Side-chain choices in an antibody against Helicobacter pylori acetate kinase

A protein surface that mixes hydrophobic and charged side chains poses an awkward chemical problem. Burying the hydrophobic groups is favorable, but the charges beside them must be compensated for any water they lose. An antibody Fv faced this problem on acetate kinase from Helicobacter pylori, at a site made of helices, strands and loops.

The target sequence was: MEILVLNLGSSSIKFKLFDMKENKPLASGLAEKIGEEIGQLKIKSHLHHNDQELKEKLVIKDHASGLLMIRENLTKMGIIKDFNQIDAIGHRVVQGGINSMPQS

The starting antibody was: VH: EVQLVESGGGLVQPGGSLRLSCAASGFTFSDYYMNWVRQAPGKGLEWVGQIYPKRFGSTTHYAESVKGRFTISRDDSKNSLYLQMNSLKTEDTAVYYCARDGLGPNDPLAYWGQGTTVTVSS VL: DIVMTQTPLSLSVTPGQPASISCKSSQSLDFSNGNGFLNWVLQKPGQSPQRLIYEVSKRDSGVPDRFSGSGSGTDFTLKISRVEAEDVGVYYCMQGGLKYTFGQGTKLEIK

Computed backbone of the complex, before any changes:
Amino acid sequence: MEILVLNLGSSSIKFKLFDMKENKPLASGLAEKIGEEIGQLKIKSHLHHNDQELKEKLVIKDHASGLLMIRENLTKMGIIKDFNQIDAIGHRVVQGGINSMPQS
Amino acid sequence: EVQLVESGGGLVQPGGSLRLSCAASGFTFSDYYMNWVRQAPGKGLEWVGQIYPKRFGSTTHYAESVKGRFTISRDDSKNSLYLQMNSLKTEDTAVYYCARDGLGPNDPLAYWGQGTTVTVSS
Amino acid sequence: DIVMTQTPLSLSVTPGQPASISCKSSQSLDFSNGNGFLNWVLQKPGQSPQRLIYEVSKRDSGVPDRFSGSGSGTDFTLKISRVEAEDVGVYYCMQGGLKYTFGQGTKLEIK
């Protein structure tokens, strides 16, 4: 059972991907400066014998685009075969029971 | 039918520059990962680099042997892939192939062009 | 970078006989939830390369079923059940991760 945990900030997505059956991490990363002129995407593989790491500067229009880019690169890096293999997506968006980003 | 046609190869001196082109047809060019792969005379295949689809920001990755000297770009309005080669070395002498991945991120090098020859010699 | 090592580098085969090519990777090529990103490419004499097999064992369209791929982890094999004259060329394994890398190639000749 593979679970993707997302922590959503106002201009960022932090994620961790787990294999819950084996109780092991598969990947982690961060999309940041979402909606800015130049954002950044960082992804690290936690697979044994596959230590690939991605760090790219690119325009990330919004959180939906950021998640799509995370999805695509998890498969491109050979971490998962297909994003549809993820059994559940957990959100850590409830900080005091609201789904809004902190003000500056 | 998918077609990829490379051009721009030729003779160039060490330290020189050359720009290769790849004209694509028969598919929606902007949707695909595109690659350059080279083959030195009598040698094996070496991947040069890749450019992502437009929807993923057209980001690029390079082999270490060319990083900082070569630049891959695409013009989706012209269905064209480019390779700008600077600071050329004799070891860059090769046939350069344009290659398209299949649909999706784990379908590498599904279609290949005919190649264009680059010779770097004094 | 992931290093791909092929054996043998040259192979002479009598027509109708089987052939087997080994490919080893310096890192696991397995997906967490599937096969792997190991591929096989053939370059026939005087031609551009063409992909034969992707995702370890999936044949591309038009590839005869006498070609089969197998393996997992770091060890992969391409088999030709009965070699034909048209199979002559150089076979490359390659991994299709972030940065693609090829093996050295295996030249197949008819004896």

Every structure and every effect on binding came from a computer model's assessment of the interface, and none was measured. Numbering ran sequentially along each chain, without an antibody numbering scheme. Antibody residues are marked VH or VL, and unmarked residues belong to the target. Each variant was made from, and compared with, the best design up to that point, called the parent.

The first mutation, F to Y at position 31 of VL, was predicted to be advantageous. In CDR-L1, the phenylalanine had rested against G78, I80 and K81. Tyrosine kept those contacts and also reached T75, so its extra length may have helped. Elsewhere, VH F56 picked up M69, while VH D101 lost its salt bridge to K76, and VL Q27 and VL S28 lost hydrogen bonds to the target's backbone. This variant became the parent.

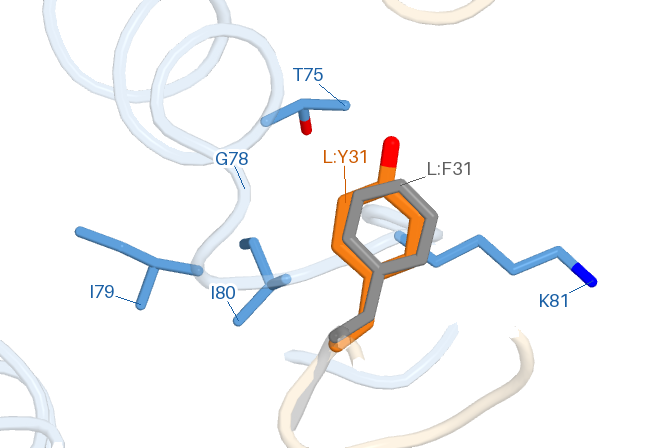
F to Y at VL position 31 is shown near T75, G78, I80 and K81, with the old side chain gray, the new one orange and target residues blue. In every panel, a dashed line is a polar contact in that particular model; the description keeps to bonds found in a majority of the models.

The same exchange in CDR-H2, F to Y at position 56 of VH, ranked far worse. The phenylalanine had lain on a helix, against L68, M69 and E72, and with tyrosine the model could not place the antibody reliably. Possibly the hydroxyl was costly to bury against leucine and methionine. The parent was kept.

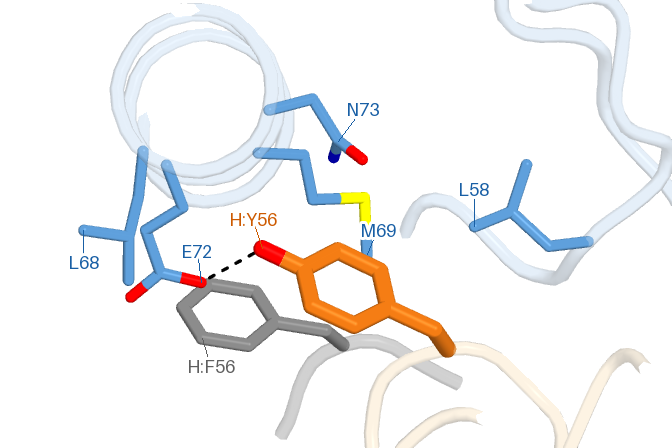
F to Y at VH position 56 is shown with L58, L68, M69, E72 and N73.

N to K at position 33 of VL was predicted to be tolerated, ranking about level with the parent. This CDR-L1 asparagine had touched E2 and I80 and hydrogen-bonded to the backbone of K81. Lysine touched E2 and Q85, bonded to the Q85 backbone and formed a salt bridge with D87, while VL S32 gained hydrogen bonds to E2 and Q85. The new contacts apparently only balanced the old, and the parent stayed.

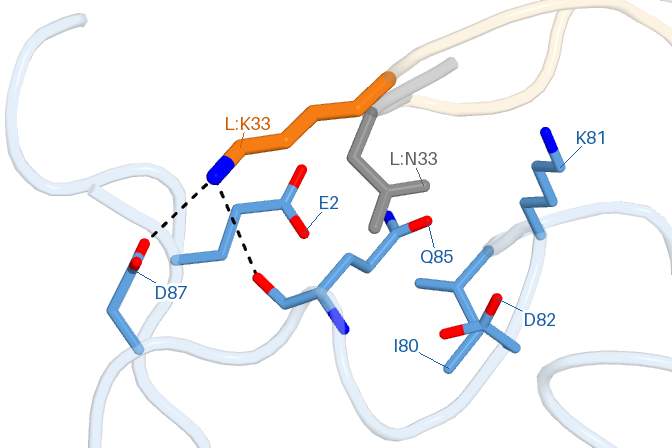
N to K at VL position 33 is shown with E2, I80, K81, Q85 and D87.

N to G at position 33 of VL brought a large predicted loss. No trustworthy arrangement of the complex emerged, so the cause could only be inferred. Glycine removed the side chain that had met E2, I80 and K81, and its flexible backbone may also have loosened the loop. The mutation was dropped.

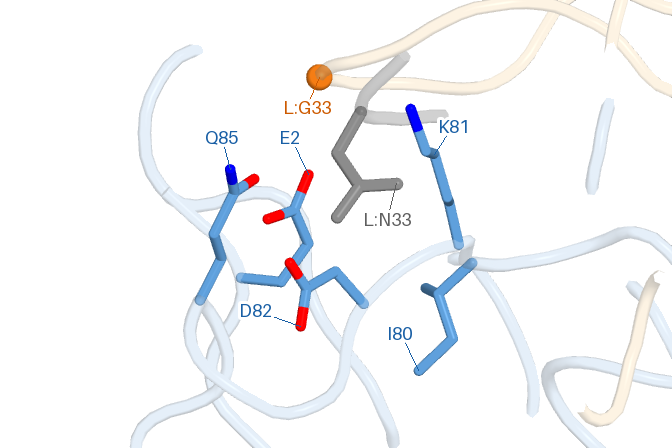
N to G at VL position 33 is laid onto the parent's pose, near E2, I80 and K81.

With T to M at position 59 of VH, the modelled interaction got stronger. The short CDR-H2 threonine had touched only L58, whereas methionine lay against both E56 and L58. A long, flexible, nonpolar side chain probably covered this strand better. The backbone of VL L98 also gained a hydrogen bond to Q52, and the methionine was carried forward.

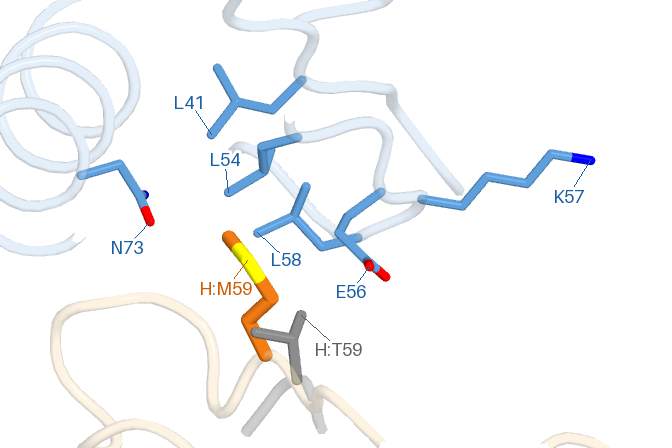
T to M at VH position 59 is shown with L54, E56, K57 and L58.

The variant with F to R at position 56 of VH was expected to be a much weaker binder. The ring's contacts with L68, M69 and E72 gave way to an uncertain binding geometry. Arginine could in principle pair with E72, but its charge, like the tyrosine hydroxyl, probably suited the hydrophobic neighbors poorly. It was set aside.

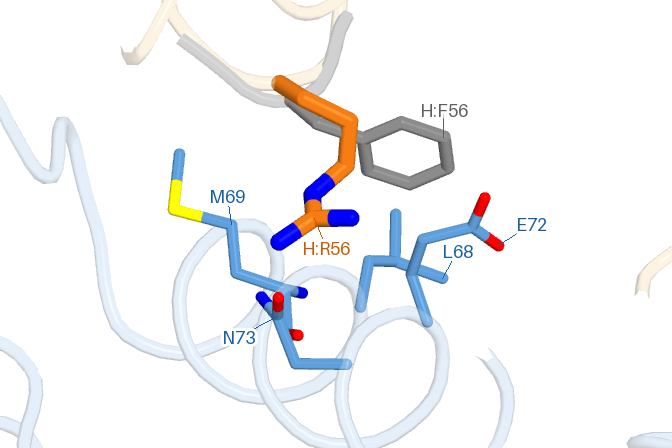
F to R at VH position 56 is laid onto the parent's pose, near L68, M69 and E72.

P to L at position 105 of VH ranked worse. In CDR-H3, proline had fitted against E72, T75 and K76 on the helix, while leucine touched only D82. Proline's compact ring restricts the backbone and may have held the loop in a shape that matched the helix. The proline stayed.

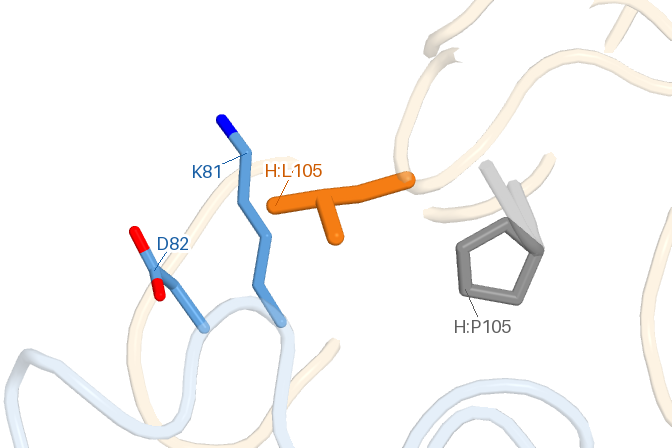
P to L at VH position 105 is shown near K81 and D82, with the parent laid onto the variant's pose.

Y to D at position 52 of VH was predicted to be severely damaging. This CDR-H2 tyrosine had hydrogen-bonded to N73, and the aspartate variant gave no dependable structure of the complex. Aspartate was perhaps too short to make that bond, and it brought a negative charge toward a helix already bearing E72. Tyrosine was retained.

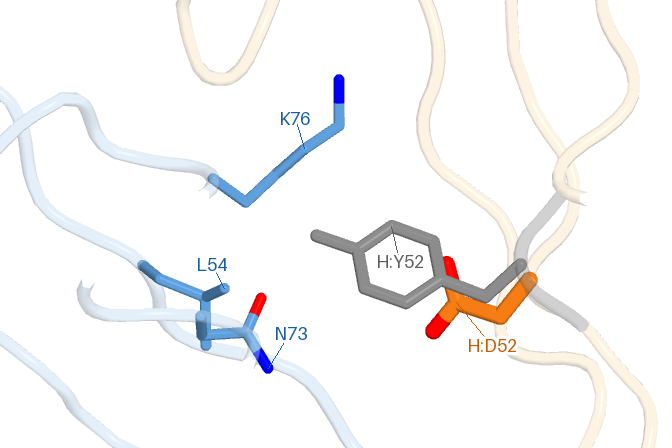
Y to D at VH position 52 is laid onto the parent's pose, near L54, N73 and K76.

With G to E at position 97 of VL, the modelled interaction got weaker. The CDR-L3 glycine had hydrogen-bonded to K76 through its backbone. Glutamate bonded to Q52 instead, while VL L98 lost its own bond to Q52 and VL F37 left G78. Making room for a side chain seemed to disturb a close backbone fit, and the parent was unchanged.

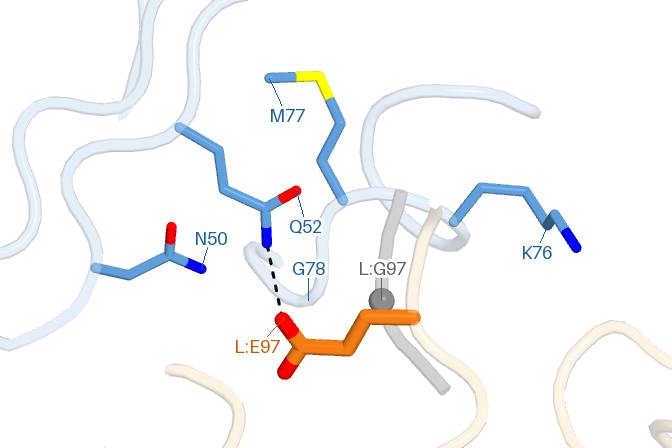
G to E at VL position 97 is shown with Q52, K76, M77 and G78.

Y to K at position 33 of VH gave a predicted loss. The CDR-H1 tyrosine had hydrogen-bonded to E72 and leaned on both E72 and K76. Lysine made a salt bridge with E72 but placed its positive charge near that of K76. Although some contacts formed nearby, the hydrogen bonds from VH Q50 to K76 and from VH Y52 to N73 disappeared. Repulsion and rearrangement plausibly outweighed the new ion pair, and the mutation was not kept.

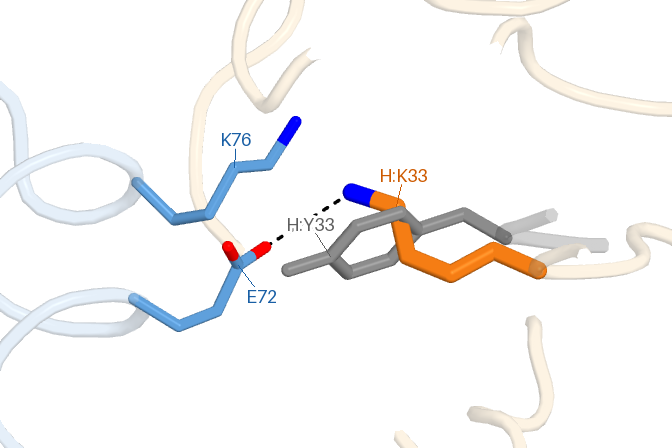
Y to K at VH position 33 is shown with E72 and K76.

F to L at position 56 of VH ranked better. Leucine met the same L68, M69 and E72 as phenylalanine. Next door, VH R55 gained contact with L68 and a salt bridge to E72, and VH Y52 settled against K76, although VL L98 lost its bond to Q52. Together with the tyrosine and arginine results, this suggested a preference for a nonpolar side chain, with the smaller leucine letting its neighbors approach. This variant became the parent.

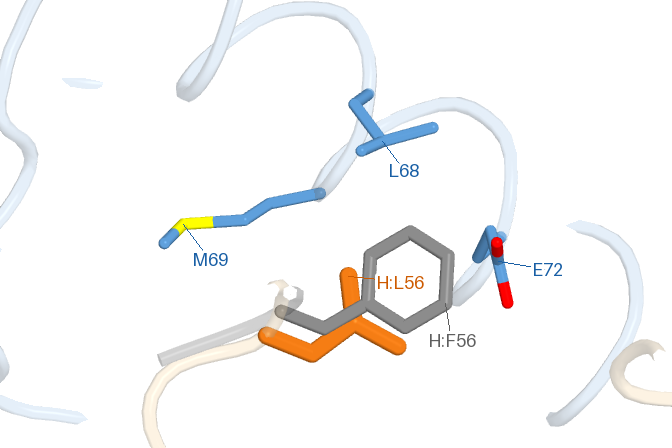
F to L at VH position 56 is shown with L68, M69 and E72.

A variant combining N to K at position 33 and F to L at position 37, both in CDR-L1 of VL, was expected to be a stronger binder. Lysine traded the asparagine's contacts with I80 and K81 for contacts with E2 and Q85 and a salt bridge to D87. Leucine gave up the phenylalanine's contact with G78 and only grazed K76. VL S32 again bonded to E2 and Q85, while VL L98 lost a backbone hydrogen bond with K76. The lysine alone had been neutral in an earlier parent and the leucine was never tried alone, so neither could take the credit. Both were carried forward.

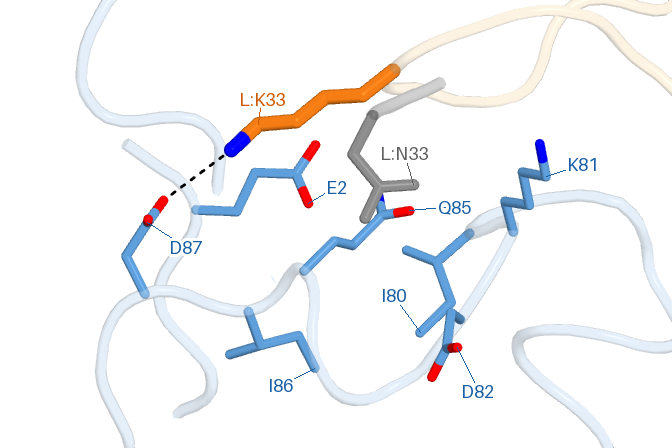
N to K at VL position 33 is shown in the double variant with E2, I80, K81, Q85 and D87.

E to D at position 55 of VL left the modelled interaction about as strong as before. Either acid formed a salt bridge from CDR-L2 to K81, so the shorter reach seemed sufficient. VL S28 lost a hydrogen bond to H48, and VL K58 no longer sat near the like charge of K81, changes that may have offset each other. Glutamate stayed.

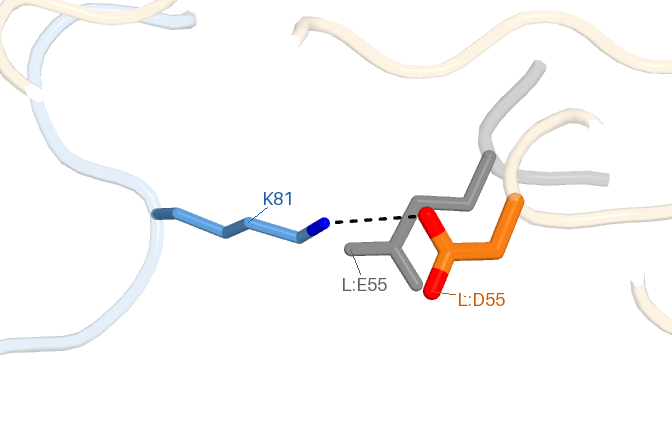
E to D at VL position 55 is shown with K81.

N to R at position 106 of VH was predicted to be tolerated, with no clear gain or loss. Arginine preserved this CDR-H3 residue's contact with T75 and its bond to the K81 backbone. It also lay against K81, bringing like charges together, and the salt bridge from VL E55 to K81 disappeared. Among other small shifts, added contact may have balanced poorer charge pairing. The parent was retained.

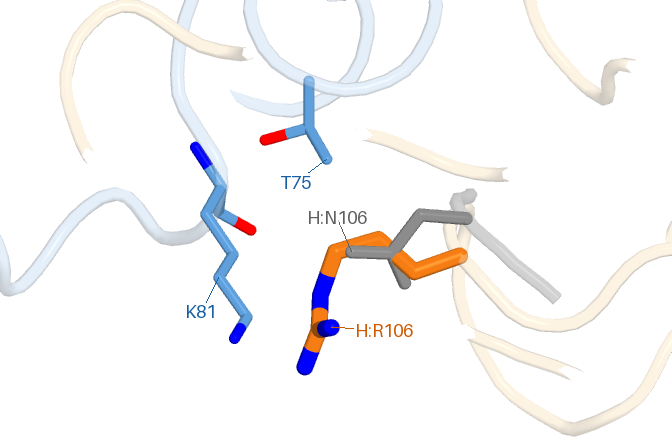
N to R at VH position 106 is shown with T75 and K81.

L to E at position 98 of VL ranked far worse. The CDR-L3 leucine had nestled against L54 and M77, and with glutamate the model found no convincing placement for the antibody. The likely cause was the cost of stripping water from a carboxylate beside those hydrophobic side chains. Leucine was kept.

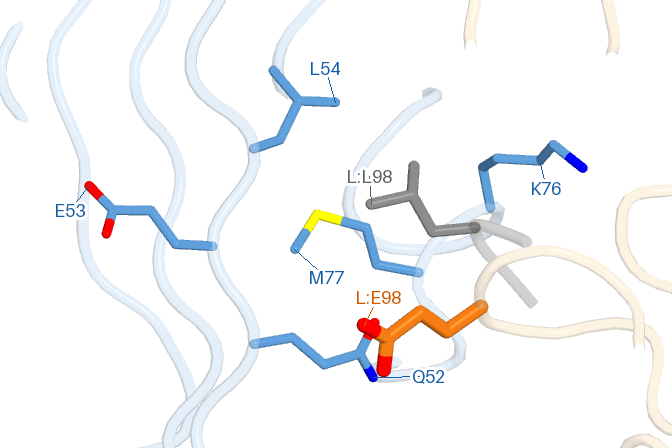
L to E at VL position 98 is laid onto the parent's pose, near Q52, L54 and M77.

The best design overall carried VH L56 and VH M59 together with VL Y31, VL K33 and VL L37. It ranked far better than the start, and its interface was predicted with confidence.

Its sequence was: VH: EVQLVESGGGLVQPGGSLRLSCAASGFTFSDYYMNWVRQAPGKGLEWVGQIYPKRLGSMTHYAESVKGRFTISRDDSKNSLYLQMNSLKTEDTAVYYCARDGLGPNDPLAYWGQGTTVTVSS VL: DIVMTQTPLSLSVTPGQPASISCKSSQSLDYSKGNGLLNWVLQKPGQSPQRLIYEVSKRDSGVPDRFSGSGSGTDFTLKISRVEAEDVGVYYCMQGGLKYTFGQGTKLEIK

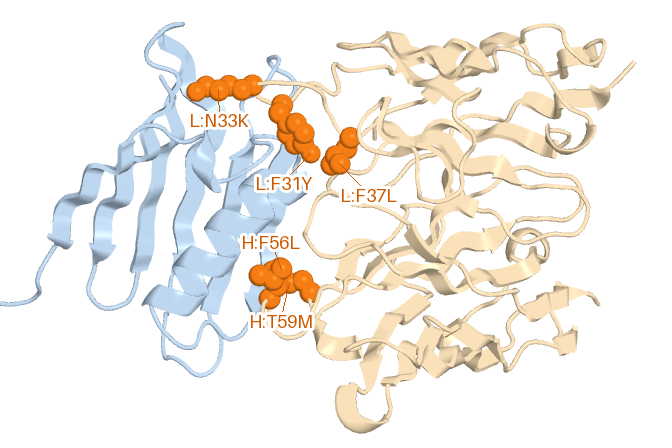
The whole final complex is shown with the target pale blue, the antibody pale orange and the side chains that differ from the start as orange spheres.

For a binder to this site, the predictions favored nonpolar side chains on the hydrophobic patches: leucine at VH 56 against L68 and M69, methionine at VH 59 along E56 and L58, and leucine at VL 98 against L54 and M77. Around E72, N73 and K76 on the helix, they favored tyrosines at VH 33 and VH 52, which combined packing with hydrogen bonds, along with proline at VH 105 and glycine at VL 97.

Along the loop from G78 to K81, they favored tyrosine at VL 31 and accepted either acid at VL 55. VL 33 suited a polar side chain, either asparagine or a lysine reaching D87, with the lysine ranking better in combination with leucine at VL 37. The predictions argued against a hydroxyl or charge at VH 56, an acid at VL 98 or VH 52, a lysine beside K76, glycine at VL 33, and bulkier replacements for the proline and glycine that lay against the helix.